Reading a nanobody interface, edit by edit

The target is a prolyl 3,4-dihydroxylase TPA1/OFD1 N-terminal domain-containing protein from Gammaproteobacteria, possibly just one domain of it, and the binder is a 123-residue nanobody. Every structure and binding effect described here is predicted by computation rather than measured.

Target sequence: MFPNLNDIDFKDEPYKFFSSSPNTDDKTISTWLDWFENQAPWRLVETDFYEQHEFSLLNMDLPECVSILAHEDTLNHVKSKVEELFNVRLSSNLEVIAHKLVKGQTIRIHNDFLNINDRETHRVLLQLNRNFDESNGGFLMIFKGKEPEDLVEIIEPISGSVQGFEISSESHHAVSTIHSGERYTVVYSFREIVND

Starting design: EVQLVESGGGVVQPGGSLRLSCAASGFTFSIAAMYWYRQAAGIERELIASILPGGDTYYVDSVKGRFTISRDNSENTMYLQMNSLRAEDTGLYYCAAKEARSSGRFRLANYYWGQGTLVTVSS

Here is the predicted structure of the unmutated complex.
């Protein structure tokens, strides 16, 4: 079942998050990356806090070569795994957004928390980066607070690896500056159902 | 064994420049967060500059625009370029490192300290 999430490392501290080793074959990864690099409909998005390219995988007809990334079976599988790991119920209201960061781009320390109804509560990242090397940058960094010395974990964005975490006022994280190459990530965003 | 060895301190006139170095060994430098702290006499150490894995930099307001932190991963060395030095910059400067893990496995990083190098800014 894609993605394979049977071998994960889950932590409660500094907030609930997990990481999974890559387990998708290189040929499949290359097929997806060829499409992302050459065909995908990237749109630049700028906010007060960051700049990146993105597009929704749910708002278009995906070619067969990448359709598994947003297939209903994939979405149900990831949703069920997050429900199990985090002990939550998730709504069917979800998003699947591809992100691209290019040289010079970064995402500074932030928590993504919005004090609104129907907010994103859990996020899963599929990393897709051709021949990743430390000199490329683009590390996912996990913090116990909002200051740079609060760094507790660094995760290399190796192709096929999966990370997931809760979104809260404490879920501080960052993506380090891209120095070379391009950083591709498929982001699955979920919303917890508040039980009555 | 982890070692952090600072060098480049000295005596300089106000407005002058110094470049500090921190040579590191005993851990994977390229995925470590590196920090410069300073300590004036009778005061607790304060963090003044940070360079995280991947090269992102952070500074406290009192040094922004005057100090530049950098790293050379091929030489396992972090630097602090200090320009427009002021008397209040006088103190003992410490290198610190926080080792992190990669590849989807998590481990709490240890925090390591150097012995410090003295900077004196006096006319």
């Amino acid at each position: 079942m894609f993605p394979n999430l049977n071998d994960i490392d889950f932590k409660d501290e500094p907030y609930k998050f997990f990481s999974s080793s890559p387990n998708t074959d290189d040929k499949t990864i290359s097929t997806w990356l060829d499409w992302f690099e050459n065909q995908a409909p990237w749109r630049l998005v700028e906010t007060d806090f960051y700049e990146q390219h993105e597009f929704s995988l749910l708002n278009m007809d995906l070619p067969e070569c990448v359709s598994i990334l947003a297939h209903e079976d994939t979405l149900n599988h990831v949703k069920s795994k997050v429900e199990e790991l985090f002990n939550v119920r998730l709504s069917s209201n979800l998003e699947v957004i591809a992100h691209k960061l290019v040289k010079g781009q970064t995402i500074r320390i932030h928590n993504d928390f919005l004090n609104i109804n129907d907010r994103e509560t859990h996020r899963v990242l599929l990393q897709l980066n051709r021949n990743f090397d430390e000199s490329n940058g683009g590390f996912l960094m996990i913090f116990k607070g909002k200051e740079p010395e609060d760094l507790v974990e660094i995760i290399e964005p190796i192709s096929g690896s999966v990370q997931g975490f809760e979104i809260s006022s404490e879920s501080h994280h960052a993506v380090s500056t891209i120095h070379s190459g391009e950083r591709y990530t498929v982001v699955y965003s979920f919303r917890e159902i508040v039980n009555d | 064994e982890v070692q952090l060895v600072e060098s480049g301190g000295g005596v300089v006139q106000p407005g002058g420049s110094l470049r500090l170095s921190c040579a590191a060994s005993g851990f994977t430098f390229s995925i470590a967060a590196m920090y410069w702290y300073r300590q004036a006499a009778g005061i607790e150490r304060e963090l003044i500059a940070s360079i995280l894995p991947g090269g992102d930099t952070y500074y406290v307001d009192s040094v922004k625009g005057r100090f530049t932190i950098s790293r050379d991963n091929s030489e396992n060395t972090m630097y602090l370029q200090m320009n427009s030095l002021r008397a209040e910059d006088t103190g003992l400067y410490y290198c610190a490192a926080k080792e992190a893990r990669s590849s989807g496995r998590f481990r709490l990083a240890n925090y390591y300290w150097g012995q410090g190098t003295l900077v004196t800014v006096s006319s």

Residues are numbered sequentially along each chain, not by an antibody scheme. The starting design uses all three binding loops. In CDR1, S30 hydrogen-bonds to target E134, and Y35 to the backbone of target P148. In CDR2, L52 and P53 cover a hydrophobic target patch that includes M141, F143 and L151, while G54 and D56 bond to target H179 and T177. CDR3 spans target residues from D7 to S19 and the strand around E153. This design is the first lead, and each round edits the current lead.

1. F106Y/A109S changes two CDR3 residues. F106 lies across target D9, K11, F17, F18, S19, E153 and I155, while A109 grazes target V152. Predicted binding is stronger, and the variant becomes the current lead. Y106 sits differently, pairing its backbone with target I154 and hydrogen-bonding to E156; S109 makes no lasting contact. Pairing along the strand may anchor the loop, though the two edits cannot be separated.

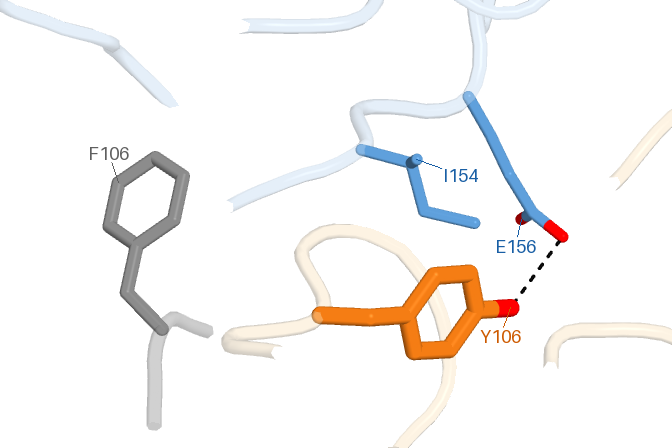
F106Y by target I154 and E156, with the old binder laid onto the new pose (old side chain gray, new one orange, target residues blue). Here and below, any dashes link polar atoms that lie close in one sampled model; a bond that most other predictions lack is treated as absent in the text.

2. Y58W replaces a CDR2 tyrosine that rests against target R108, I109 and P148. Predicted affinity decreases, so the edit is dropped. W58 lies against target E147, P148 and E149, and the pose shifts, breaking the hydrogen bonds from binder S30 and Y35. The larger ring probably cannot fit where tyrosine does.

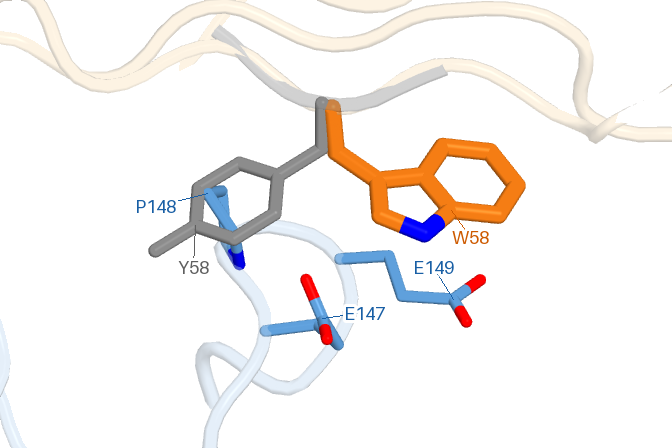
Y58W by target E147, P148 and E149, with the old binder laid onto the new pose.

3. Y58W/R107G repeats that edit and removes a CDR3 arginine lying near the like charge of target K11. Predicted binding is much weaker, and neither edit is kept. No reliable pose emerges. Since this fares worse than Y58W alone, R107G seems to add a cost, perhaps by loosening the backbone beside binder Y106.

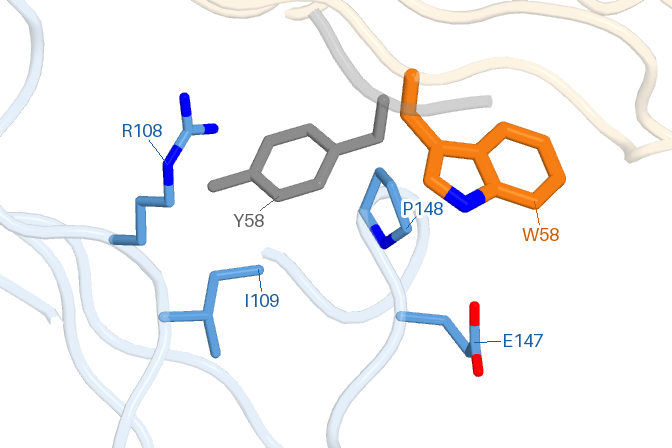
Y58W with target R108, I109, E147 and P148.

4. S102G removes the side chain of a CDR3 serine that has no stable contact with the target. Predicted affinity increases greatly, making this the current lead. G102 makes no stable contact either, so contacts do not explain the gain. Glycine allows backbone angles that serine disfavors and may let the loop turn with less strain.

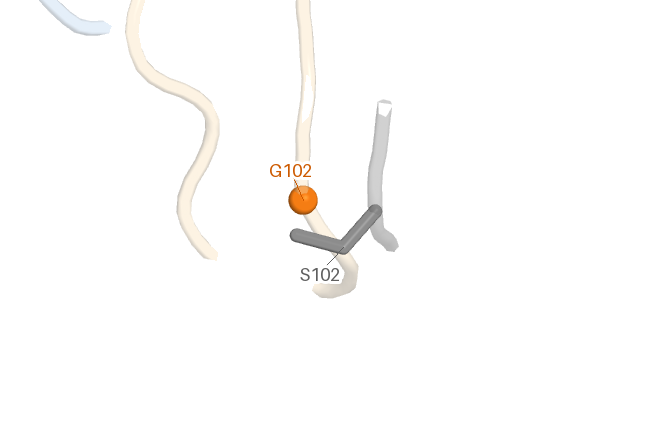
S102G, with no target residue close enough to draw.

5. R105L/L108Y alters CDR3. R105 forms salt bridges with target D9 and E153 and a hydrogen bond with S19; L108 lies along target L151 to I154, pairing its backbone with V152. Predicted binding is far weaker, and the current lead stands. Y108 keeps the pairing and most of the packing, but L105 only brushes the target. Losing the charge between two acidic side chains is the likelier cause, although neither edit is tested alone.

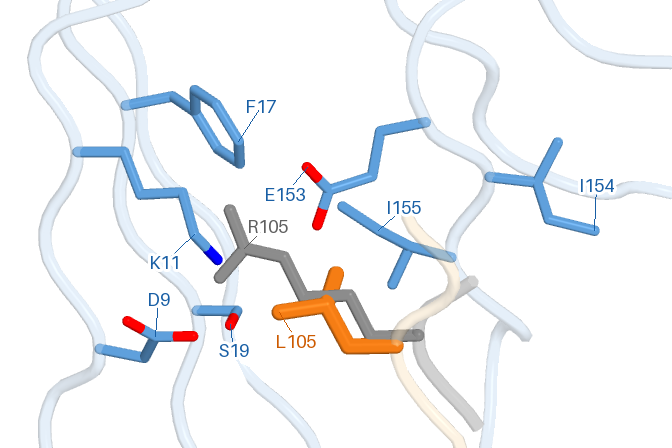
R105L among target D9, K11, F17, S19 and E153.

6. L52I/G54Q alters CDR2, where L52 sits on target M141, F143 and P148 and the G54 backbone bonds to target H179. Predicted affinity decreases sharply, and the pair is discarded. I52 retains only target M141, Q54 trades the H179 bond for contact with target F139, and binder S30, S50 and P53 each lose a contact. The loop seems too closely fitted for altered branching, added bulk, or both.

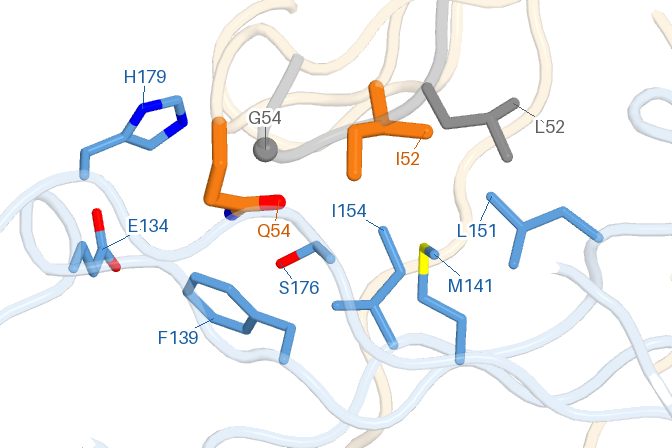
L52I and G54Q near target F139, M141, L151 and H179.

7. D56N/Y111L changes a CDR2 aspartate that hydrogen-bonds to target T106 and T177, and a CDR3 tyrosine with no lasting target contact. Predicted binding is stronger, and both edits enter the current lead. N56 keeps those bonds and also touches target S176, while L111 stays off the interface and binder L108 loses target L151. A neutral amide may suit these uncharged polar partners, but an indirect effect of L111 is also possible.

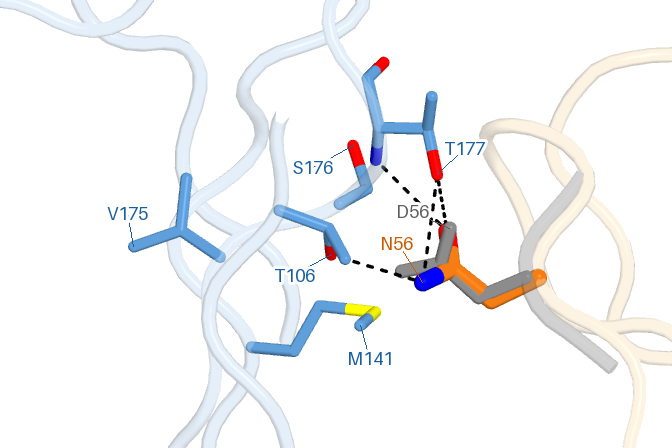
D56N beside target T106, S176 and T177.

8. P53W/Y58V replaces two CDR2 residues: P53, touching target L151 and I154, and Y58, touching target I109 and P148. Predicted affinity decreases, so neither is carried forward. W53 exchanges target L151 for F139, V58 no longer reaches target I109, and binder S30 loses its hydrogen bond. Both replacements tried for Y58 give up I109, suggesting that this contact matters, though the bulky W53 may share the blame.

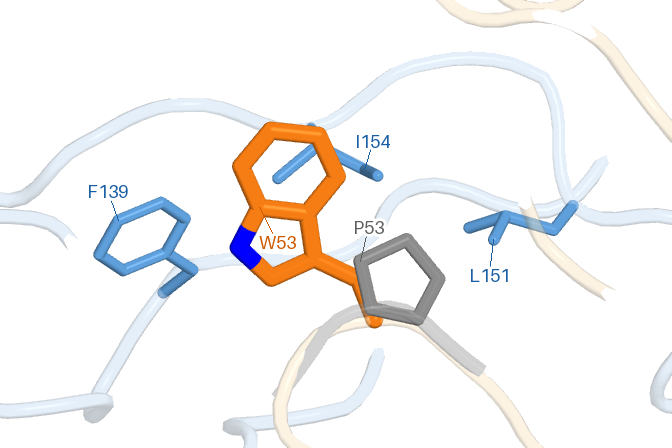
P53W against target F139, L151 and I154.

9. R105K swaps the CDR3 arginine bridging target D9 and E153 for another positive residue. Predicted binding is about the same, and the current lead keeps arginine. K105 retains the D9 salt bridge and the bond to target S19, and still touches E153. Read with round 5, this suggests that a long, positive side chain matters more than arginine's particular shape.

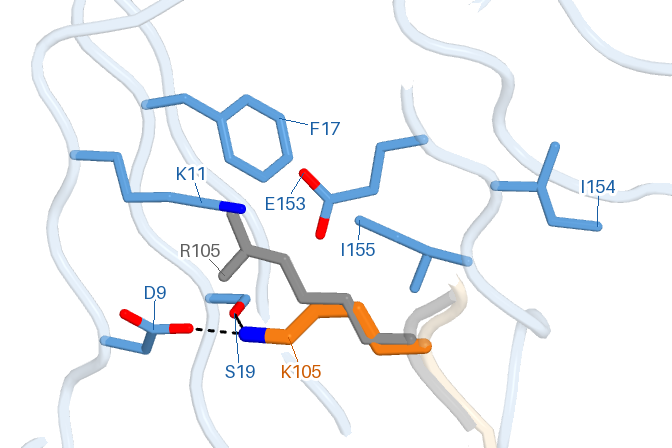
R105K among target D9, K11, S19 and E153.

10. Y106F/R107E edits neighbors in CDR3. Y106 pairs with target I154 and hydrogen-bonds to E156, while R107 now only skims target V152 and E153. The result is weaker predicted binding, and the pair is dropped. F106 keeps the backbone pairing but loses the E156 bond, and E107 gains a salt bridge with target K11. The missing hydroxyl or a negative charge near target E153 might outweigh that bridge, but the contacts do not settle the cause.

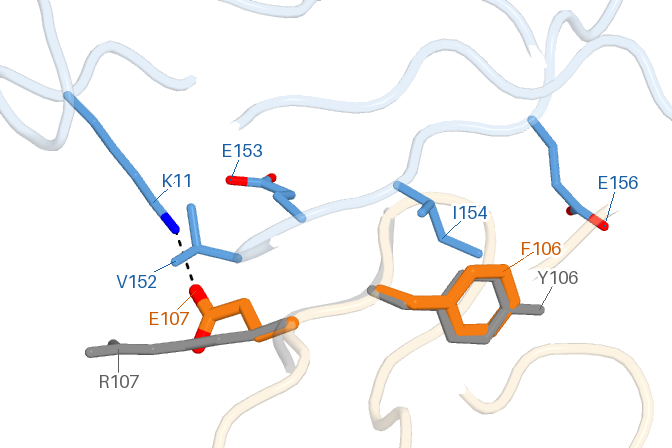
Y106F and R107E with target K11, E153, I154 and E156.

11. Y35R/N56D replaces the CDR1 tyrosine that bonds to target P148 and leans on E149, and restores the CDR2 aspartate beside target T106 and T177. Predicted affinity decreases steeply, leaving the current lead in place. The variant cannot be placed on the target with confidence. Earlier leads accommodate D56, so suspicion falls on Y35R, which exchanges a flat ring for a flexible, charged chain.

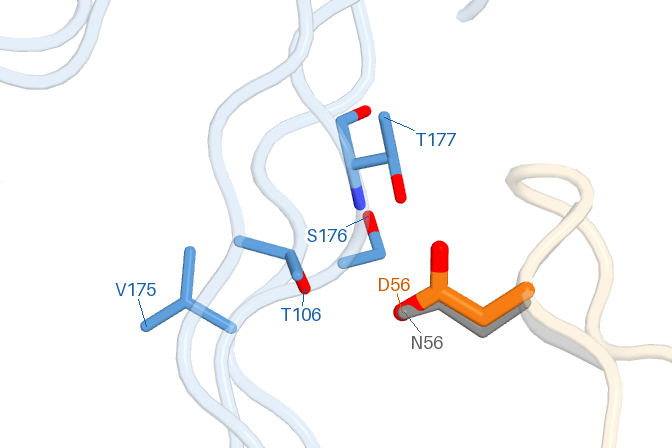
N56D by target T106, S176 and T177, with the variant laid onto the earlier design's pose.

12. G104N/R107Y changes a CDR3 glycine whose backbone pairs with target E156, and the arginine skimming target V152 and E153. Predicted binding is essentially unchanged, and neither edit is kept. N104 preserves the pairing, which needs no particular side chain. Y107 adds hydrogen bonds to target D9 and K11, which may simply replace bonds to water.

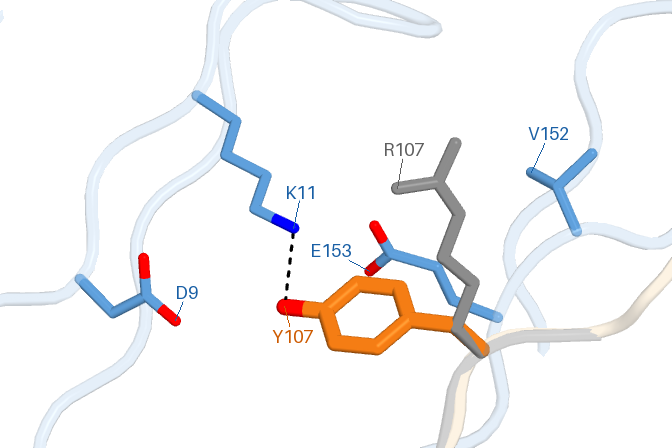
R107Y near target D9, K11, V152 and E153.

13. A33V/G54T enlarges two small residues: A33 in CDR1, just within reach of target L151, and G54 in CDR2, bonded to target H179. Predicted binding is much weaker, so both are rejected. V33 presses on L151, and T54 keeps the H179 bond while meeting target G137 and F139. However, binder S30, Y35 and S50 all lose contacts, so extra bulk at either site may wedge the surfaces apart.

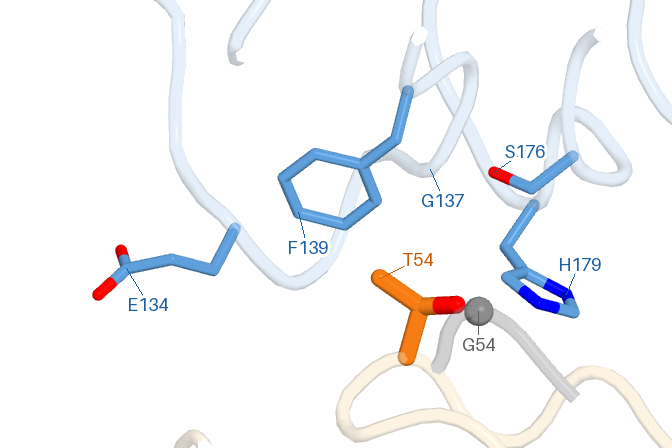
G54T near target E134, G137, F139 and H179.

14. S30Y/L108V changes the CDR1 serine bonded to target E134 and the CDR3 leucine lying along target V152 to I154. Predicted affinity holds about level, and the current lead stays. Y30 rests on target E134 and F139 and bonds to E156, while V108 keeps its backbone pairing with target V152. Binder K98 and Y106 each lose a hydrogen bond, so gains and losses may cancel.

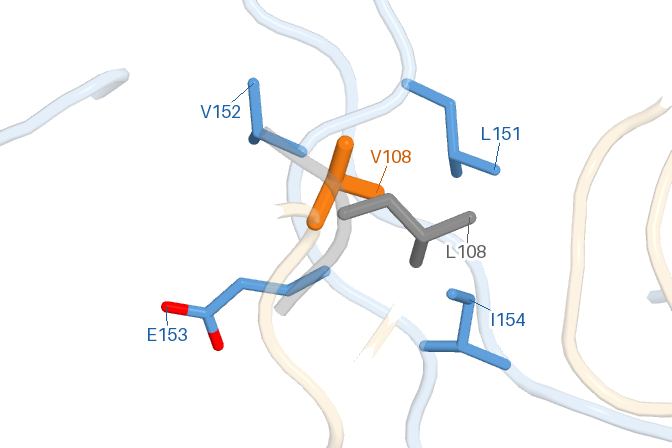
L108V along target L151, V152, E153 and I154.

15. G104Y/Y106M replaces the CDR3 residues whose backbones pair with target E156 and I154. There is little change in predicted binding, and the edits are set aside. Both pairings survive. Y104 adds contacts with target S20, I155, I158, S161 and Q163, while M106 lacks tyrosine's bond to E156. The backbone may matter more here than the side chains, or the edits may offset each other.

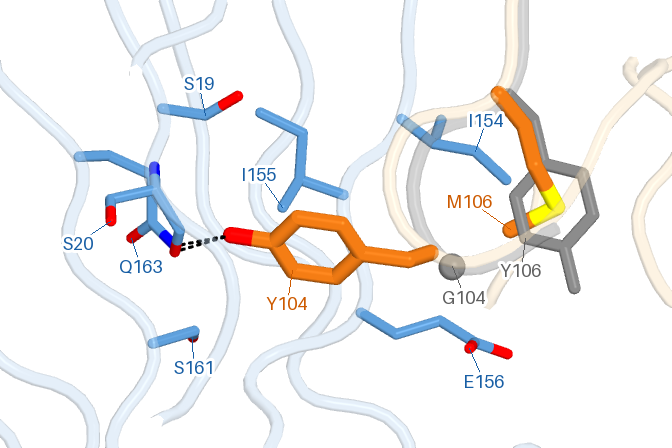
G104Y and Y106M with target S20, I154, E156, S161 and Q163.

16. S50A removes the hydroxyl from a CDR2 serine touching target P148. Predicted affinity is about the same, and serine is retained. A50 makes the same contact, suggesting that a small side chain is enough here.

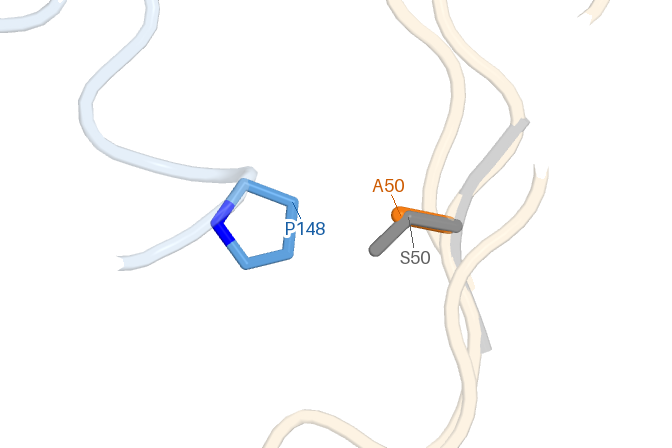
S50A beside target P148.

17. A33F/N56R replaces the CDR1 alanine near target L151 and the CDR2 asparagine bonded to target T106 and T177. Predicted binding is far weaker, and the current lead is unchanged. There is no dependable pose from which to read contacts. Crowding at binder position 33 would agree with round 13, but the long arginine could also disrupt its polar site.

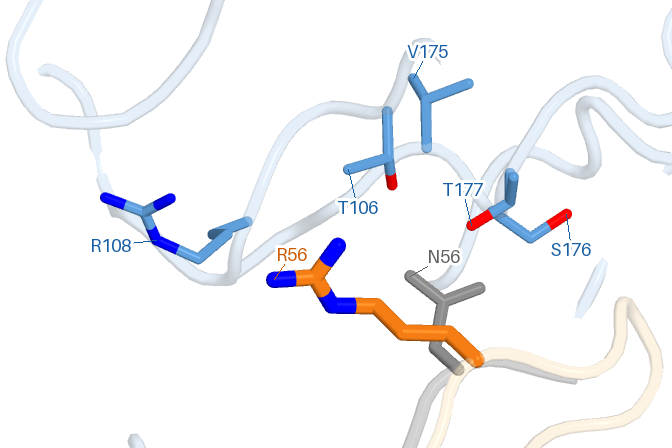
N56R with target T106, R108, S176 and T177.

18. N56D/R101L returns that asparagine to aspartate and replaces a CDR3 arginine with no persistent target contact. Predicted affinity scarcely moves, and the variant is not adopted. D56 keeps its bonds to target T177 but loses T106, while binder T57 and Y58 gain contacts with target R108. Unless R101L compensates, aspartate and asparagine seem similarly suitable, leaving the source of the gain in round 7 uncertain.

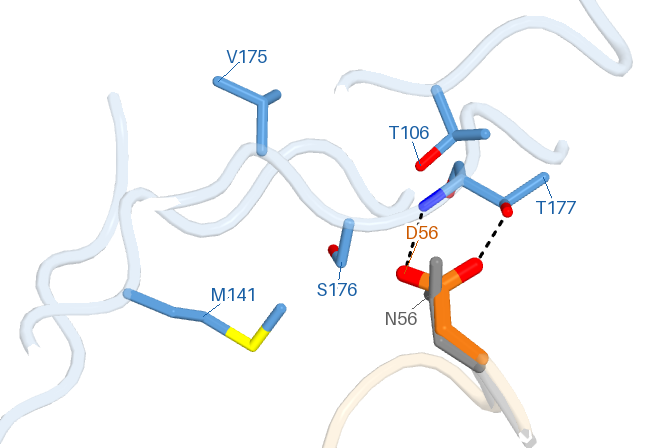
N56D beside target T106, M141, S176 and T177.

The best design overall is the lead from round 7. It carries D56N/S102G/F106Y/A109S/Y111L, has a confidently modelled interface, and is predicted to bind much more strongly than the start.

Final design: EVQLVESGGGVVQPGGSLRLSCAASGFTFSIAAMYWYRQAAGIERELIASILPGGNTYYVDSVKGRFTISRDNSENTMYLQMNSLRAEDTGLYYCAAKEARGSGRYRLSNLYWGQGTLVTVSS

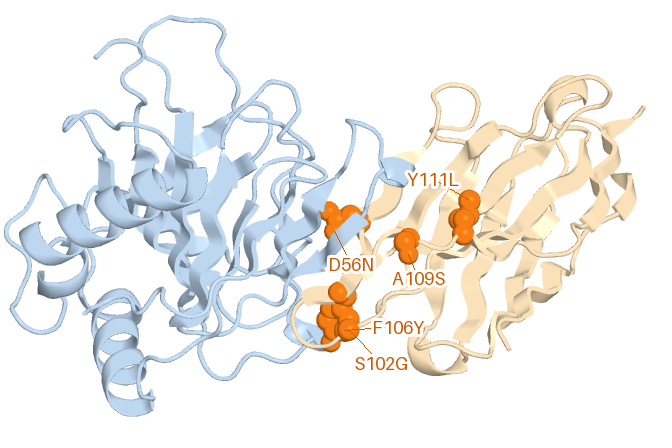
The final complex, with the target pale blue, the binder pale orange and side chains that differ from the start as orange spheres.

Against this target, the predictions favor a CDR3 that runs along the target's backbone, with binder positions 104, 106 and 108 pairing with target E156, I154 and V152. That pairing survives several side-chain changes. They also favor arginine or lysine at binder 105, facing target D9 and E153, and glycine at binder 102, the only gain traced to a single edit.

In CDR1 and CDR2, the predictions favor a close fit: binder L52 and P53 on the hydrophobic patch, tyrosines at binder 35 and 58 around target P148, small residues at binder 33, 50 and 54, and asparagine or aspartate at binder 56 for target T177. They disfavor tryptophan at binder 58. On the less certain evidence of paired edits, the binder should also avoid bulk at 33, 53 or 54, arginine at 35 or 56, glycine at 107, and loss of the positive charge at 105.